The binder covered a face of the target built mainly from β-strands, where exposed valines and isoleucines lay among polar side chains, bordered by loops and by an arginine on a helix. This face belonged to the RCK C-terminal domain of BT_0500, an uncharacterized transporter from Bacteroides thetaiotaomicron. All structures, and all judgements of whether binding rose, fell or held, were computed rather than measured.

Target sequence: LEIERRGQFPELGTCIYRVTNASVFNRSLMQINARAMTGAVISRLKHKDEISIPTAHTVLHEGDYIQAVGSEESLNQLSVLIGE

Starting design, a 93-residue minibinder: NPNAPRLTASEILDVFQPSIIVIDRKQTAARARKRAGEITREQMLARTAEIGQEAYAKVAREVPNPRDAAAIIRLLRDFVADAPEWNPEDNTD

Predicted structure:
């Protein structure tokens, strides 16, 4: 119901991560399913010197940098998934 | 409508994510025009700011509860403000 989903608004923030977890290397965001697993939205990606907004088909590589938006819990879960 | 039901964090992010795609598409086009010499750096920066304002106005019109609209707009403003760090051409003539 409306009250149960109610207006308590979780604090949303941003973090920047370096892709260091080998389990996500060379996998697309659809394959990783980061949004569903963590709740965080990845808002930017830097691959070498190329910067983009990632899509479902975007592939993460070792050493990429990402920026993500989410709750503190979601951003912590994303660090476990992606790396530092 | 201040009485509209509040959005969850997930619902807020469901508005945020498509909004940054639209912003990026338009700002990328402005950067391409600057690279081609069609507009100056100053004109490109003005256009990128205008694109942000258009996105904020759209959220304000479409998100019923103004607290939720403000939260989404804040996320979008932060995203736009970070653009120079992620787009080095914003910093060069």
């Amino acid at each position: 119901l409306e009250i149960e989903r109610r207006g308590q608004f979780p604090e949303l923030g941003t973090c920047i991560y370096r892709v260091t977890n080998a389990s996500v290397f060379n996998r697309s965001l659809m394959q990783i399913n980061a949004r569903a697993m963590t709740g965080a939205v990845i808002s930017r990606l830097k691959h070498k010197d190329e910067i983009s907004i990632p899509t479902a088909h975007t592939v993460l590589h070792e050493g990429d940098y990402i920026q993500a938006v989410g709750s503190e819990e979601s951003l912590n879960q994303l660090s476990v998934l992606i790396g530092e | 409508n201040p009485n509209a039901p509040r959005l969850t964090a997930s619902e807020i992010l469901d508005v945020f994510q498509p909004s940054i795609i639209v912003i990026d598409r338009k700002q990328t086009a402005a950067r391409a025009r600057k690279r081609a010499g069609e507009i100056t750096r100053e004109q490109m920066l003005a256009r990128t700011a205008e694109i942000g304002q258009e996105a904020y106005a759209k959220v304000a019109r479409e998100v019923p509860n103004p607290r939720d609209a403000a939260a989404i707009i804040r996320l979008l403003r932060d995203f736009v403000a970070d653009a120079p760090e992620w787009n080095p051409e914003d910093n060069t003539d």

The binder met the target through helices 1 and 3. On helix 1, I12, L13, F16 and I20 lay across target L12, V41, S43, I53 and V69, while S10, D14 and Q17 made polar contacts with target R35. On helix 3, L75 rested against target L12 and V69, and F79, D82 and W86 covered the area around target R44 and Q67. Every edit below was made to the binder.

In the first trial, I20N, applied to the starting design, yielded a far looser binder in the prediction. On helix 1, I20 had been seated against target S43 and I53. The variant could not be placed on the target with confidence, so its contacts were unknown. Asparagine probably put an amide that favors water where a nonpolar side chain was needed to cover the target's isoleucine. The starting design remained the running best.

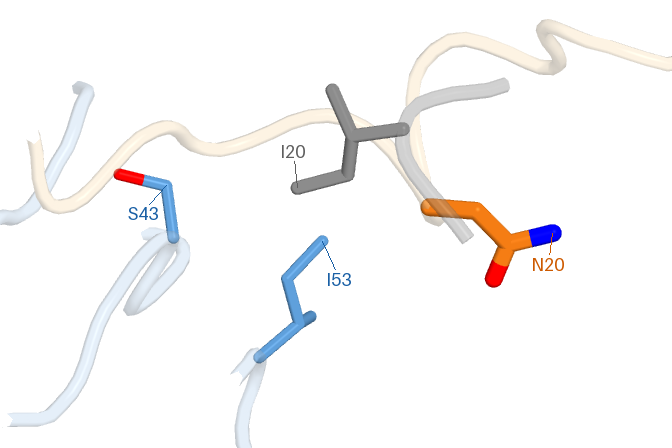
I20N is laid onto the earlier design's pose, with the old side chain in gray, the new one in orange, and target S43 and I53 in blue. Only one of the repeated predictions is pictured each time, with dashes for its possible hydrogen bonds; some don't hold up in repeat predictions, and the text doesn't count them.

The second trial made the edit D82S on helix 3, and the predicted outcome for binding was an improvement. Aspartate had hydrogen-bonded to target Q67. Serine kept that partner and also bonded to target R44, although binder A71 lost its contact with target F9. A neutral polar group may have suited the site better than a carboxylate, which is costly to strip of water and had formed no salt bridge in return. D82S was carried forward.

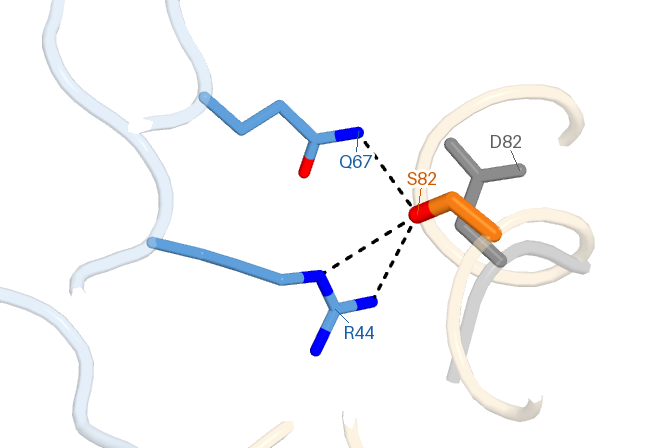
D82S is shown with target R44 and Q67.

With A83G present in the third trial, the binder's hold on the target was predicted to loosen. Alanine, on helix 3, had only grazed target R44, and glycine was just as marginal against target R44 and I51. Nearby, binder F79 lost its packing against target S43. Because glycine makes a helix more flexible, the cost plausibly lay in poorer support for neighboring interface residues. The edit was dropped.

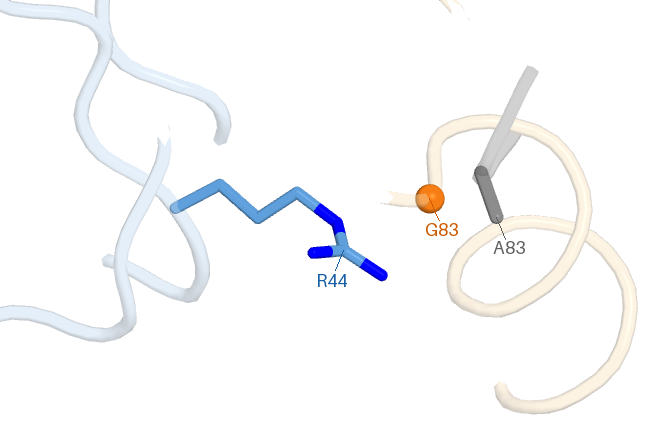
A83G is shown beside target R44.

In the fourth trial the binder was changed by A83Q, and what followed was an impairment of modelled binding. Glutamine turned alanine's faint contact with target R44 into a hydrogen bond, and binder A71 regained target F9, but binder S82 lost its bond to target Q67. The longer side chain may have disturbed the adjacent polar contacts. Taken with the glycine result, this suggested a need for a small, helix-favoring residue, and alanine stayed.

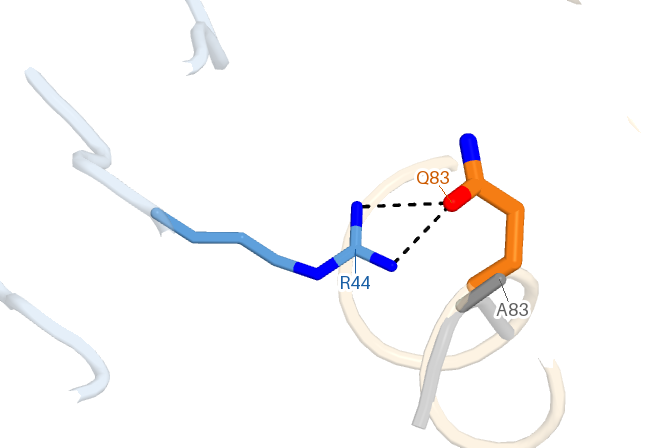
A83Q is shown beside target R44.

D14W, applied in the fifth trial, gave a binder predicted to be looser. The salt bridge from helix 1 to target R35 gave way to tryptophan lying against that arginine, and binder S10 also lost its backbone and side-chain hydrogen bonds to it. Aromatic rings can stack on arginine, but here that contact apparently did not repay the loss of charge pairing and hydrogen bonding. D14 was retained.

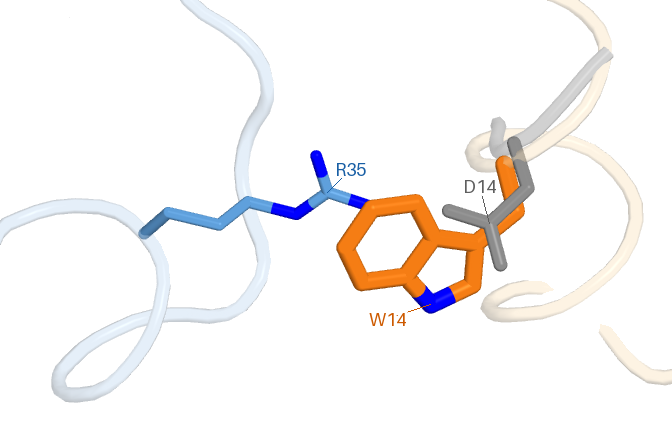
D14W is shown with target R35.

The sixth trial made a paired change, Q17L/F79W, and the computed outcome was an improvement. On helix 1, Q17 had bonded to target R35 and rested on target V41, whereas leucine only brushed target I42 and I53. On helix 3, tryptophan preserved phenylalanine's packing and backbone hydrogen bond with target R44, lay against target I53, and bonded to the backbone of target S43. Elsewhere, binder I21 gained contact with target I53, and binder W86 lost target L45. The indole NH, a donor that phenylalanine lacks, offered a possible explanation, but neither edit was tested alone, so neither could be credited. Both were carried forward.

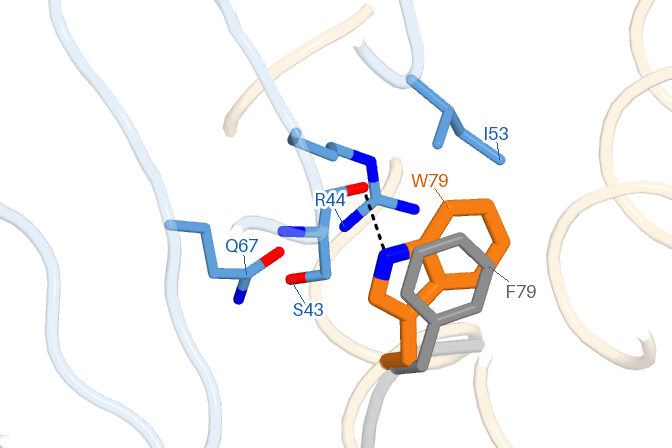
F79W is shown with target S43, R44, I53 and Q67.

With S82Q/E85Y present in the seventh trial, the binder's grip was expected to stay about the same. At position 82, glutamine kept the hydrogen bond to target Q67 but not that to target R44. Further along helix 3, position 85 made no lasting target contact as either glutamate or tyrosine. Unless the edits offset each other, a neutral partner for target Q67 seemed sufficient at position 82. The pair was not adopted.

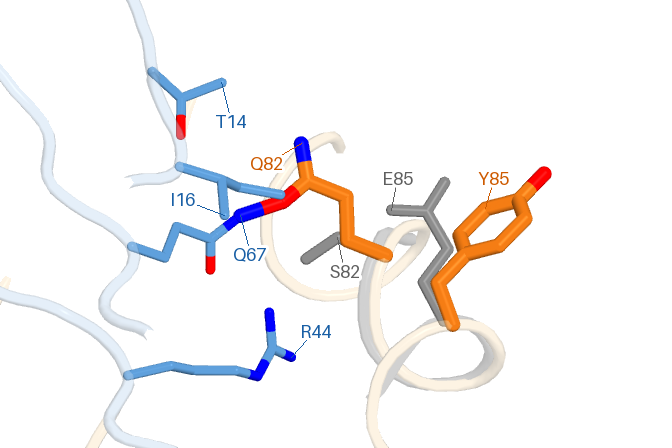
S82Q/E85Y is shown with target T14, I16, R44 and Q67.

The eighth trial changed the binder by F16W, and predicted binding was impaired. Both rings reached from helix 1 to target S43 and V69, so the contacts did not explain the decline. The larger indole may simply have fitted the space less well, and phenylalanine was kept.

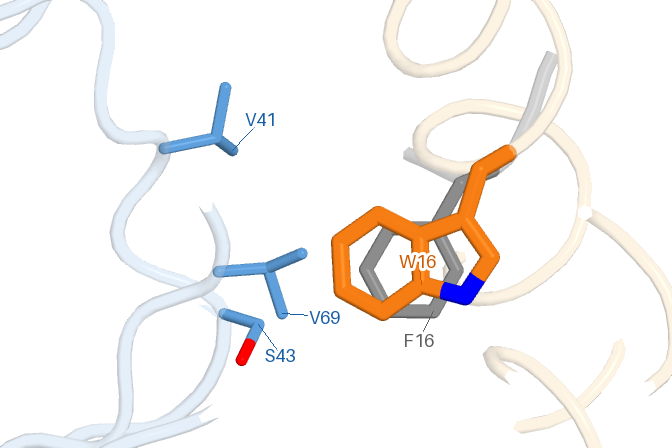
F16W is shown with target V41, S43 and V69.

L17F, applied in the ninth trial, yielded a binder computed to be roughly equivalent to the running best. Where leucine had skimmed target I42 and I53, phenylalanine settled against target V41 and I53, and binder R6 gained contact with target F9. The added packing brought no evident benefit, suggesting that this helix 1 site tolerated bulk without requiring it. Leucine stayed.

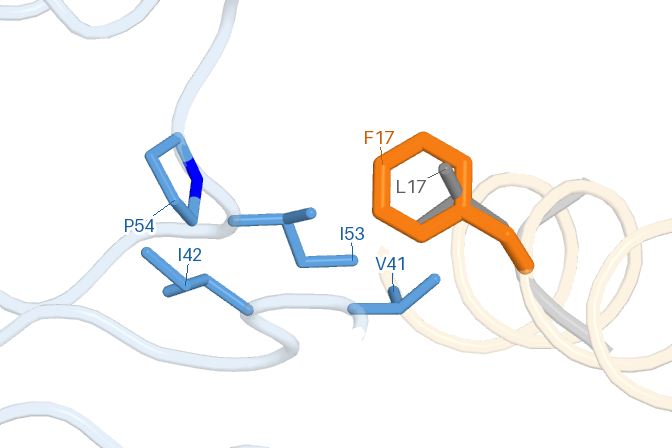
L17F is shown with target V41, I42, I53 and P54.

The tenth trial introduced N87H, and the outcome for modelled binding was an improvement. In the loop after helix 3, asparagine had scarcely reached target I51, whereas histidine packed against it. The flat imidazole ring probably covered more of this nonpolar side chain, extending the patch occupied by binder W86. N87H joined the running best.

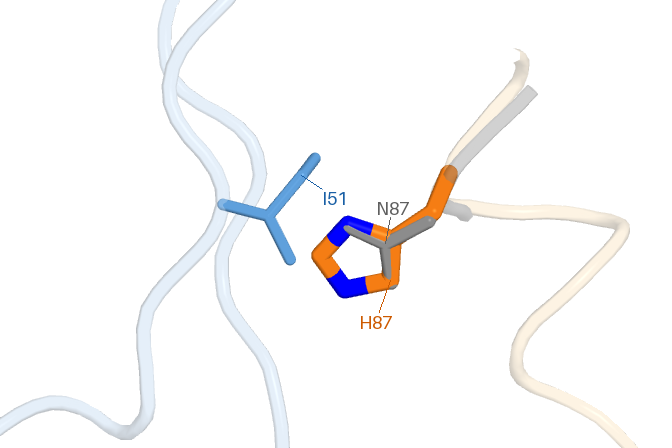
N87H is shown with target I51.

With P18A present in the eleventh trial, the predicted hold on the target was essentially unchanged. Neither residue made a persistent target contact from this position on helix 1. Replacing proline can regularize a helix, but any such effect was not apparent in the outcome, and the edit was set aside.

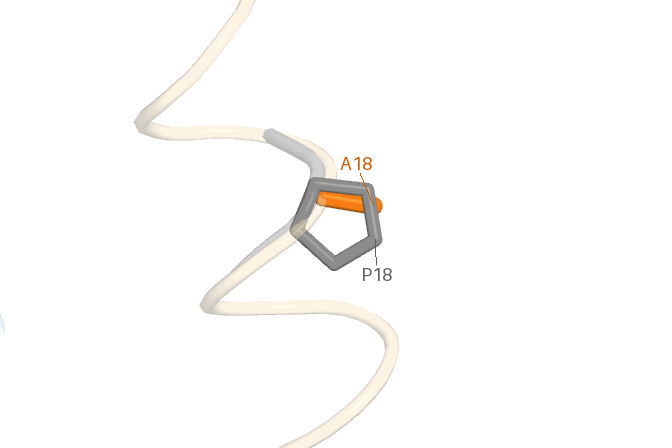
P18A is shown, with no target residue near enough to be drawn.

In the twelfth trial the binder was changed by L13V, and a loss of predicted binding followed. Leucine had extended from helix 1 to target L12, V41 and V69. Valine still met target V41 and now touched target R35, but no longer reached the rest of that hydrophobic patch. Its shorter reach was the likely cause, perhaps compounded by the lower helix propensity of a β-branched residue. L13 was retained.

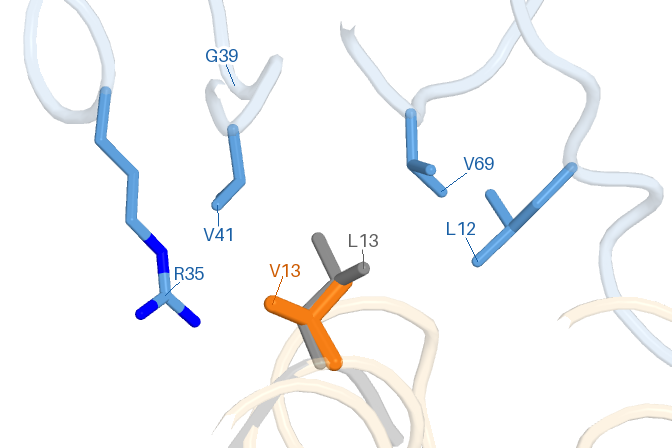
L13V is shown with target L12, R35, G39, V41 and V69.

P18A/A71E, applied in the thirteenth trial, yielded a binder modelled as comparable to the running best. Position 18 again stayed clear of the target. On helix 3, A71 had lacked a stable contact, while glutamate hydrogen-bonded to the backbone of target L12. Such a bond at the edge of an interface may do little more than replace one to water. Neither edit was kept.

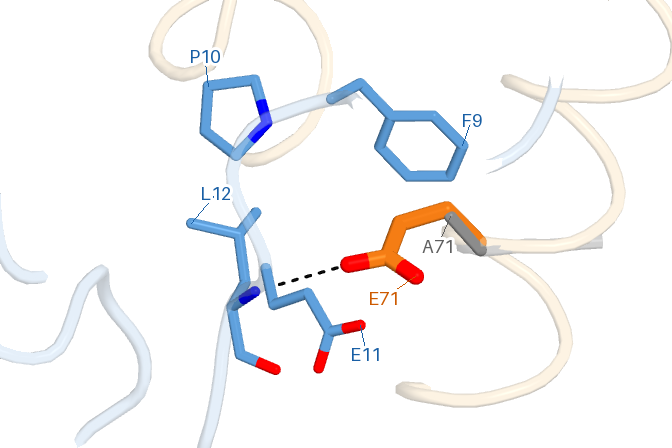
A71E is shown with target F9, P10, E11 and L12.

The fourteenth trial made the edit W86T, and the predicted outcome was a decline. From helix 3, tryptophan had spread across target I16, R44, K46, I51, Y65, I66 and Q67. Threonine retained only target I51, and a new contact between binder A9 and target P10 did not make up the difference. The broad indole was probably needed to cover both the hydrophobic residues and the aliphatic stems of the polar ones. W86 stayed.

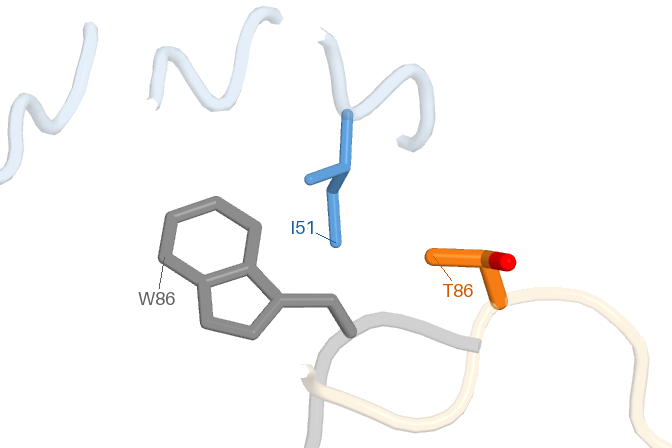
W86T is shown beside target I51, with the old binder laid onto the new pose.

With N91L present in the fifteenth trial, binding was predicted to hold steady. This loop position had no consistent contact with the target before or after the edit. Elsewhere, binder F16 gained contact with target V41 as binder L17 lost it. Leucine presumably found no target surface to bury itself against, and it was not adopted.

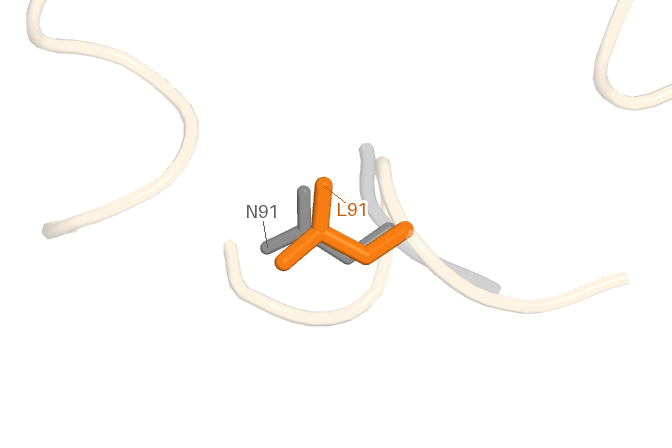
N91L is shown, with no target residue close enough to appear.

The sixteenth trial changed the binder by S10T, with no net effect on computed binding. On helix 1, threonine preserved the backbone hydrogen bond to target R35 but lost the side-chain bond that serine had made. That bond therefore appeared dispensable, perhaps because binder D14 still paired with the arginine. The running best kept serine.

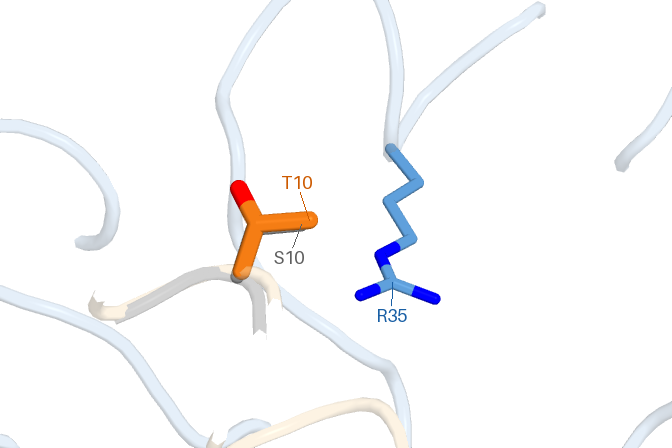
S10T is shown with target R35.

The best design overall carried Q17L/F79W/D82S/N87H and was predicted to bind far better than the starting design, with a confidently modelled interface.

Final design: NPNAPRLTASEILDVFLPSIIVIDRKQTAARARKRAGEITREQMLARTAEIGQEAYAKVAREVPNPRDAAAIIRLLRDWVASAPEWHPEDNTD

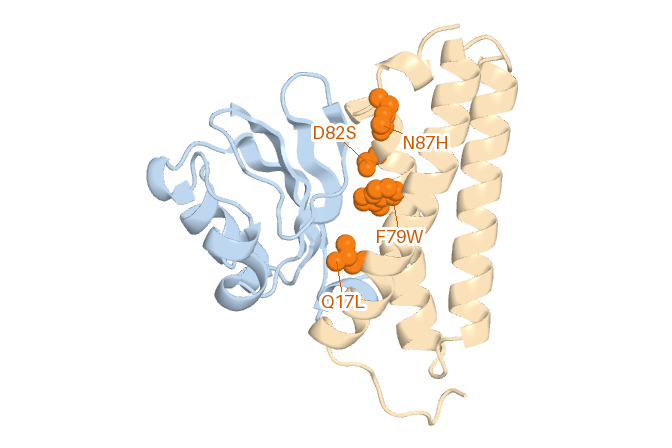
The final complex is shown with the target in pale blue, the binder in pale orange, and the side chains of Q17L/F79W/D82S/N87H as orange spheres.

Taken together, the predictions favored a binder that covered the target's strands with well-fitted nonpolar side chains. On helix 1, this meant leucine's reach at position 13 for target L12, V41 and V69, phenylalanine at 16 for target S43 and V69, and isoleucine at 20 for target S43 and I53. An acidic residue at 14 complemented target R35. On helix 3 and the following loop, they favored a neutral hydrogen-bonding residue at 82 facing target Q67, alanine at 83, a broad tryptophan at 86, and histidine at 87 against target I51. Tryptophan at 79 and leucine at 17 were favored as a pair, with phenylalanine serving about as well at 17.

The predictions argued against making binder position 20 polar, shrinking 13 or 86, enlarging 16, placing glycine or glutamine at 83, and trading the salt bridge at 14 for aromatic packing. Edits away from the interface left predicted binding about the same, and an added hydrogen bond or packing contact was not in itself a sign of a better design.